The target was a putative amidophosphoribosyltransferase from Nitrospirota, or possibly one domain of it. Its site was a largely helical surface, with hydrophobic side chains bordered by charged ones.

Target sequence: MRKPPFFSKTHCFGIYSSILSEAINLFKFHGIKRLSRPLGRFLLEFNISGIEAIVPVPLSPEGLRRRGFNQSLLLAKAVSDNKNIPLIMDGLLKKTETRPQVGLPAKERARNLKGAFVAAKQFTGKRIMLVDDVMTTGATANECSRQLLKAGASEVVVLTLARAAVL

The starting binder was a 64-residue minibinder: SLREELEVAEKKVFAQFDAIKEYRRKHPDEDKSSAKNVYLEKKLVRLLFDYIDTREAVKAYEAQ

Computed backbone of the complex, before any changes:
Amino acid sequence: MRKPPFFSKTHCFGIYSSILSEAINLFKFHGIKRLSRPLGRFLLEFNISGIEAIVPVPLSPEGLRRRGFNQSLLLAKAVSDNKNIPLIMDGLLKKTETRPQVGLPAKERARNLKGAFVAAKQFTGKRIMLVDDVMTTGATANECSRQLLKAGASEVVVLTLARAAVL
Amino acid sequence: SLREELEVAEKKVFAQFDAIKEYRRKHPDEDKSSAKNVYLEKKLVRLLFDYIDTREAVKAYEAQ
Repeated sequence: MRKPPFFSKTHCFGIYSSILSEAINLFKFHGIKRLSRPLGRFLLEFNISGIEAIVPVPLSPEGLRRRGFNQSLLLAKAVSDNKNIPLIMDGLLKKTETRPQVGLPAKERARNLKGAFVAAKQFTGKRIMLVDDVMTTGATANECSRQLLKAGASEVVVLTLARAAVL
Repeated sequence: SLREELEVAEKKVFAQFDAIKEYRRKHPDEDKSSAKNVYLEKKLVRLLFDYIDTREAVKAYEAQ
């Protein structure tokens, strides 16, 4: 990425490998929603003072039907409940299904995501925590952050469980 | 030592990952809300909290 991202910083708990990747796999692809509680505990180690609202990265309607639940929403709820920060669960919407981001060059990932998200609320002057489960290139987080800033947010900080391992 | 305790906790978590996968493989038509699936999932949650607690203890000790 040649331009600075729209998010101001990221907090990432760990590398997507070993115990974290297995737990995320069971959570995300095997439907074990109960895992949101211990996985959310990992996210609580970060200092998020000054955050005024928490927004999960959304799934498209098709993605939600296929998976049955939004992993980022459940993680965001765990943080919101513990830190007593408002959760805006419908603050962003994903309009269309996008191609899987794994294996694509960073430039192509950014192109595939442009315009895929829209802010459904105004965030005028608010410092927002954007929550996702895994970050690879940051393309999803960056596009979501762009939409939140467009809706008036003063700052977007990204919180994820895992970052993809470097090859 | 605390690092040895962390290894034990980690092994218990991996063993429980395998137990869940094996059970689901053997019972592919069973409802995920069944009592046995719920029990296995709750056990995994407990083991993960134990792992997290141990990991935090290792970090605190090594930061001294």

All structures and binding outcomes here came from computation rather than experiment. Each round altered the incumbent, the best design so far, and was compared with it.

In round 1, F17R was introduced, and predicted binding declined sharply. Binder F17, on the first helix, had packed against target I19, E22, A23 and L26, whereas the variant could not be placed reliably. Arginine might have paired with E22, but its charge probably suited this mostly nonpolar patch poorly.

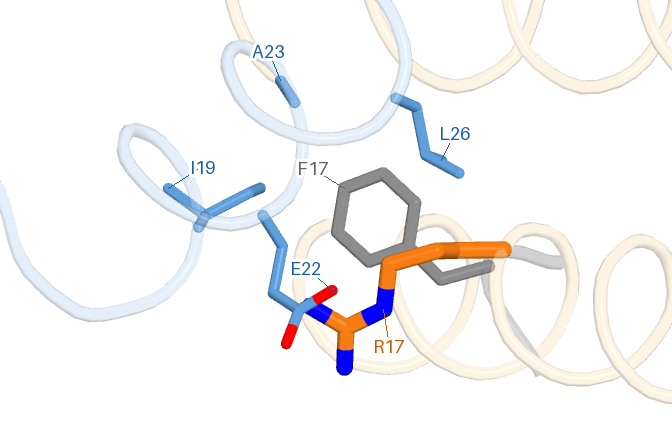
F17R overlaid on the earlier pose near target I19, E22, A23 and L26, with the old side chain gray, the new one orange and target residues blue. These views use one predicted model apiece and draw its polar contacts as dashes; the discussion ignores those that don't recur across predictions.

Once K42A was made in round 2, the modelled interaction was undermined. Binder K42, on the second helix, had leaned against target R34 despite their shared positive charge. Alanine kept no lasting contact, suggesting that the packing was worth more than relief from repulsion.

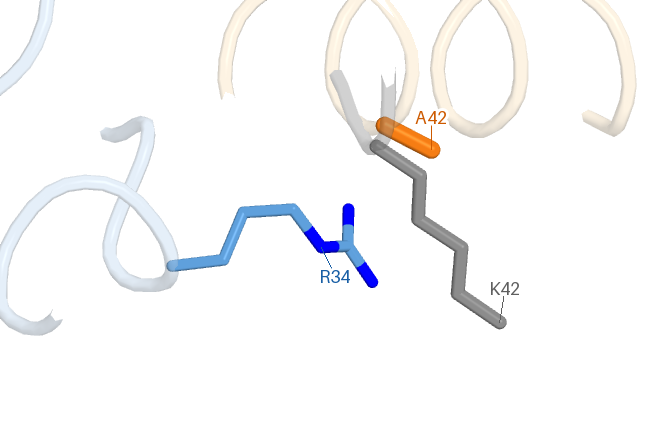
K42A beside target R34.

In round 3, L48D+Y51F was predicted to be highly detrimental to binding. The binder's L48 had rested on target P38 and its Y51 on target I19, and no dependable complex emerged without them. Burying aspartate seemed costlier than removing a hydroxyl, although the round did not separate the two.

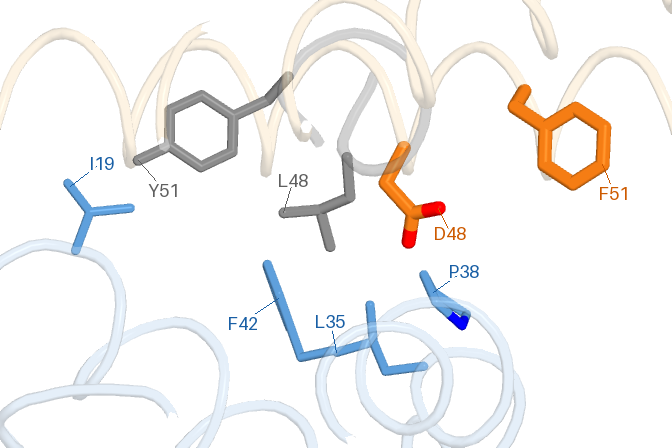
L48D+Y51F with target I19, L35, P38 and F42.

Round 4's L44Y+V45W impaired computed binding severely. Binder L44 had contacted target L35, and binder V45 had lain against target R34 and P38. The variant's position was uncertain, perhaps because two large aromatics crowded a closely fitting surface.

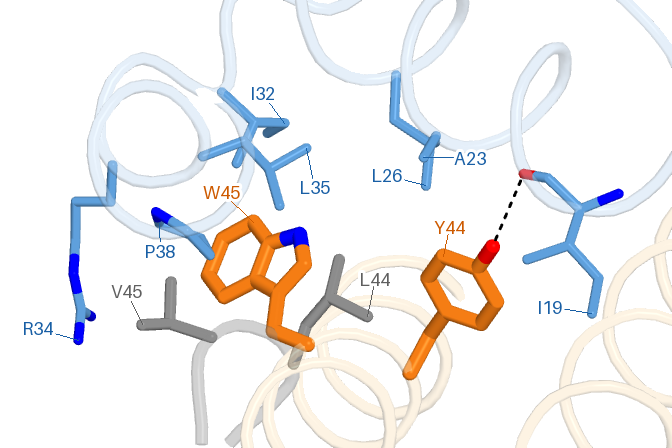
L44Y+V45W with target residues including I32, R34, L35 and P38.

The binder with V38A+L44D, in round 5, was predicted to underperform the incumbent by far and had no convincing docked arrangement. Its V38 had only grazed target R34, so the likelier cause was a carboxylate replacing the leucine against target L35.

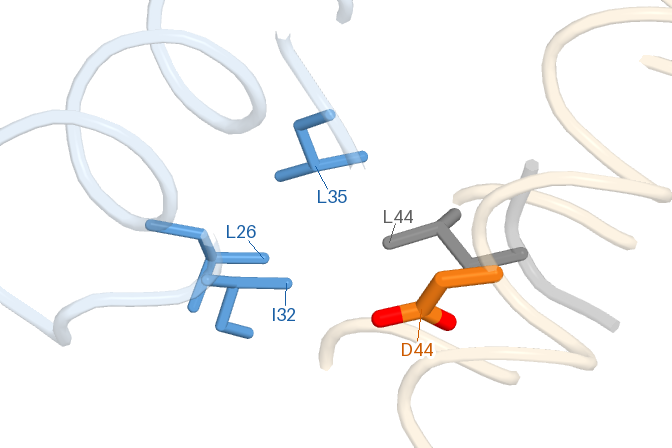
L44D near target L26, I32 and L35.

Carrying E10L+L48Q in round 6, the binder was greatly impaired in predicted binding. Its E10 had just brushed target S18 and I19, while its L48 had covered target P38. No trustworthy pose remained, and suspicion fell on the polar glutamine at a hydrophobic position.

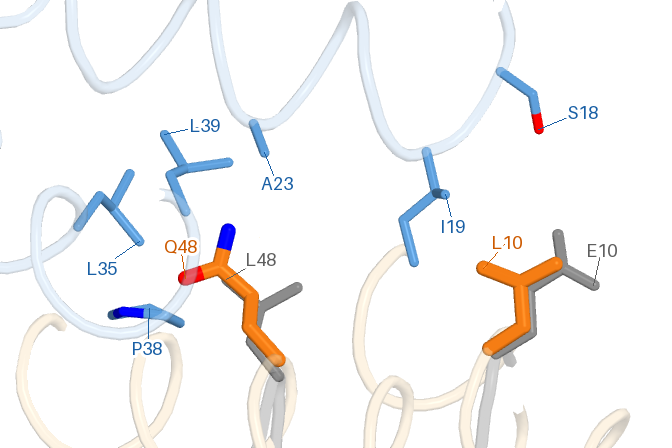
E10L+L48Q overlaid on the earlier pose, with target S18, I19, L35 and P38.

When L48A was introduced in round 7, computed binding fell steeply. Shortening the binder side chain on target P38 was enough to leave the complex ill defined. Since alanine added no polarity, the position apparently needed leucine's bulk as well as its hydrophobicity.

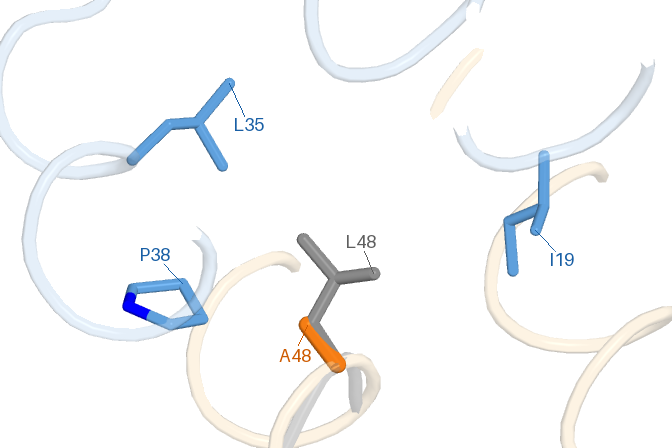
L48A overlaid on the earlier pose, with target I19, L35 and P38.

Once E41D+V45L was made in round 8, the predicted interaction was badly undermined, with no reliable binding mode. Binder E41 had packed on target I32 and formed a salt bridge with target R34, which binder V45 also touched. Aspartate may have been too short, or leucine too large beside target P38.

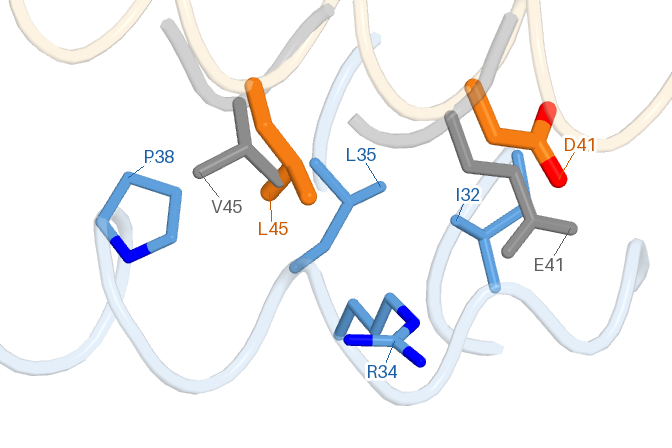
E41D+V45L with target I32, R34, L35 and P38.

In round 9, K21M+F49W was detrimental to modelled binding. Binder M21 traded lysine's salt bridge to target E22 for packing on target L26 and H30. Binder W49 kept phenylalanine's contacts with target R37 and P38 and added R41, but that arginine lost its salt bridge to binder D53. Binder R24 also left target I32. The new packing apparently did not repay these losses.

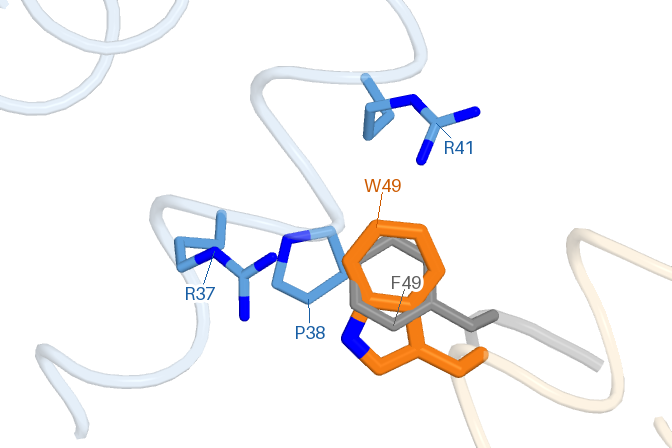
F49W with target R37, P38 and R41.

Round 10's F17K+F49W was predicted to impair binding drastically, and the variant could not be docked with confidence. Because W49 had allowed a defined complex in round 9, the likelier cause was lysine replacing the ring against target I19, A23 and L26, echoing round 1.

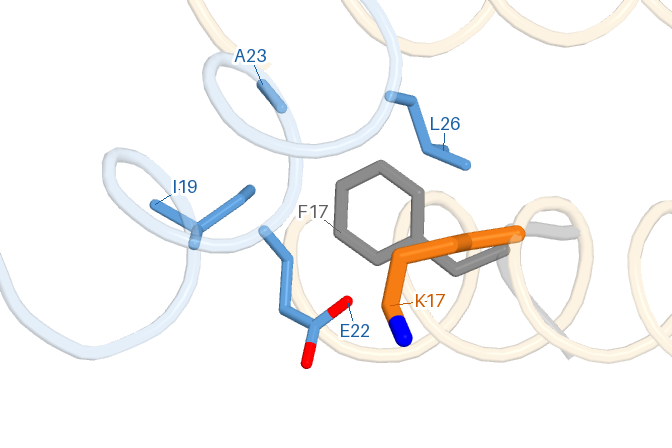
F17K overlaid on the earlier pose, with target I19, E22, A23 and L26.

The binder with Y51W, in round 11, was predicted to outbind the incumbent. Tyrosine had packed on target I19, and tryptophan kept that contact while reaching target F42. The larger ring probably covered more hydrophobic surface. This design became the incumbent.

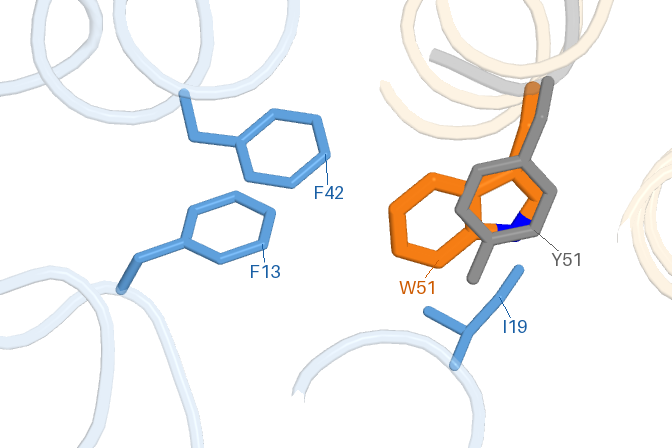
Y51W with target F13, I19 and F42.

Carrying F49N+E56Q in round 12, the binder was improved in computed binding. Its F49 had lain on target R37, P38 and R41, whereas N49 hydrogen-bonded to R41. Binder Q56 gave up glutamate's salt bridge to that arginine and only skimmed it and target E45, while binder I20 gained contact with target I32. Polar pairing may have suited this charged edge, but neither change was isolated. Both were carried forward.

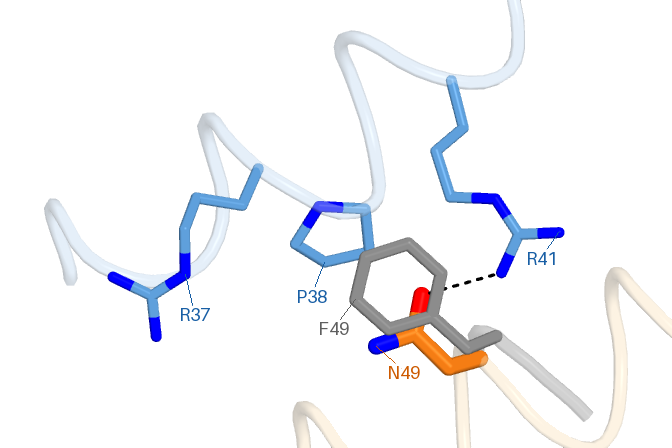
F49N with target R37, P38 and R41.

When K42Y+L44V was introduced in round 13, predicted binding held about steady. Binder Y42 packed on target R34 without lysine's repulsion, but the shorter binder V44 scarcely reached target L35, and binder E10 lost contact with target I19. Gains and losses may have cancelled, and the incumbent stayed.

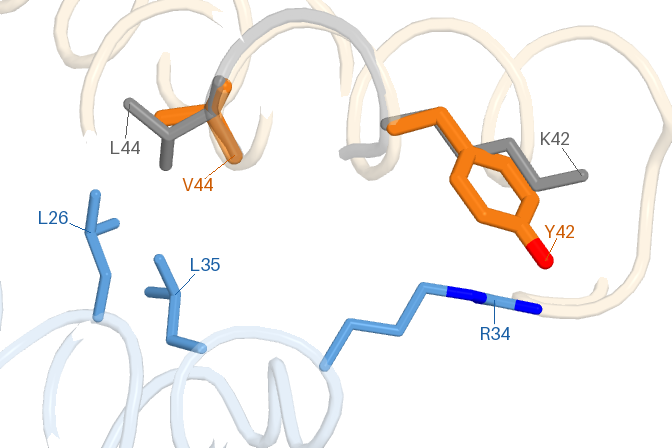
K42Y+L44V with target L26, R34 and L35.

Once K21E was made in round 14, the modelled interaction was weakened. The binder's salt bridge to target E22 became a meeting of two negative charges, and binder I20 slipped off target I32. Together with round 9, this suggested that a positive charge belonged here.

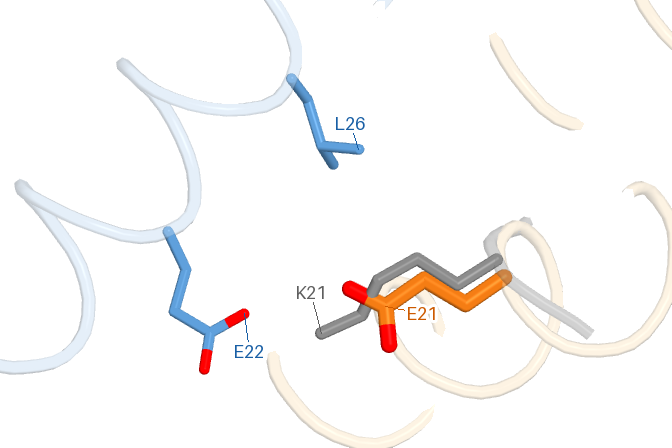
K21E with target E22 and L26.

In round 15, I52V+Q56L was predicted to be strongly detrimental. Binder V52 retained isoleucine's contacts with target R41 and F42 but lost P38. Binder L56 pressed against target E45, which lost its salt bridge to binder R55. A smaller side chain at 52, or a hydrocarbon against the acid, could have been responsible.

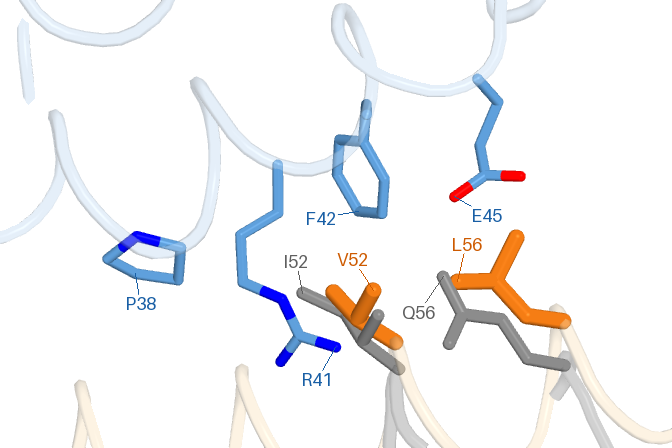
I52V+Q56L with target P38, R41, F42 and E45.

Round 16's V13I+I52H improved predicted binding, and both changes were kept. Binder I13 packed on target I19 as valine had. Binder H52 left target P38 and R41, stayed on F42 and reached F13, which binder W51 now touched too. Binder N49 added packing on target R41. Clustered rings may have helped, though the extra carbon at binder position 13 could also have contributed. The bridge from binder R55 to target E45 vanished here too, so its loss alone hardly explained round 15.

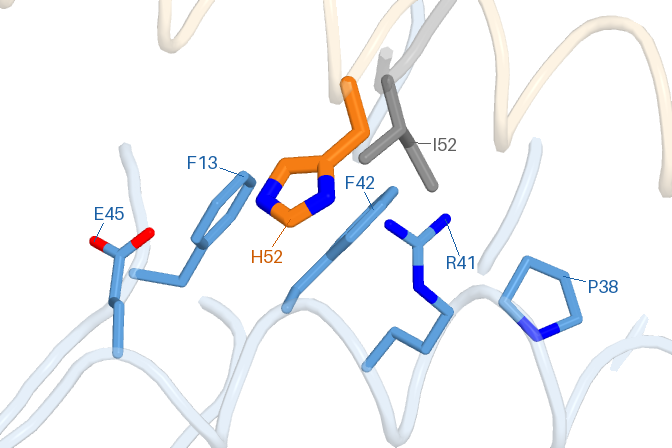
I52H with target F13, P38, R41, F42 and E45.

The best design overall carried V13I+F49N+Y51W+I52H+E56Q. It had a confidently modelled interface and far better predicted binding than the start.

Final sequence: SLREELEVAEKKIFAQFDAIKEYRRKHPDEDKSSAKNVYLEKKLVRLLNDWHDTRQAVKAYEAQ

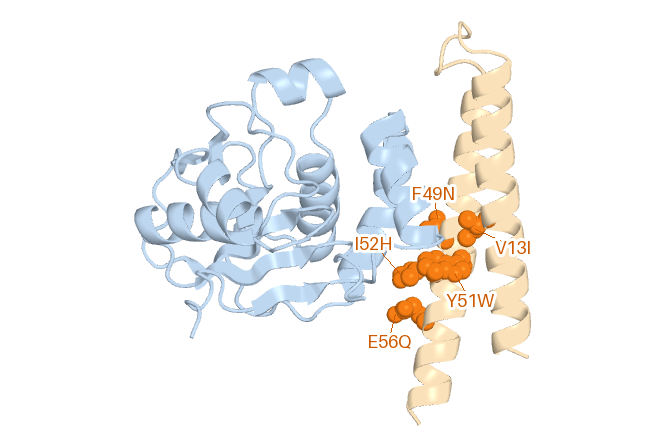
The final complex, with the target pale blue, the binder pale orange and side chains that differ from the start as orange spheres.

For this target, the predictions favored a closely fitted hydrophobic core. Binder F17 covered target I19, A23 and L26, binder L48 and V45 met target P38, and binder L44 met target L35. Tryptophan at binder position 51 spanned target F13, I19 and F42. Histidine beside it and isoleucine at 13 were favored as a pair.

Around that core, the predictions favored complementary polar groups: binder K21 for target E22, binder E41 for target R34, binder N49 and D53 for target R41, and binder Q56 hydrogen-bonded to target E45. Apart from K21, these were not varied singly. Binder position 42 appeared to need a side chain long enough to pack on target R34.

The changes to avoid were a positive charge at binder position 17, a small or polar residue at 48 and an acid at 21. On the evidence of paired changes only, the predictions also disfavored aspartate at 44, extra bulk at 45, and valine at 52 combined with leucine at 56.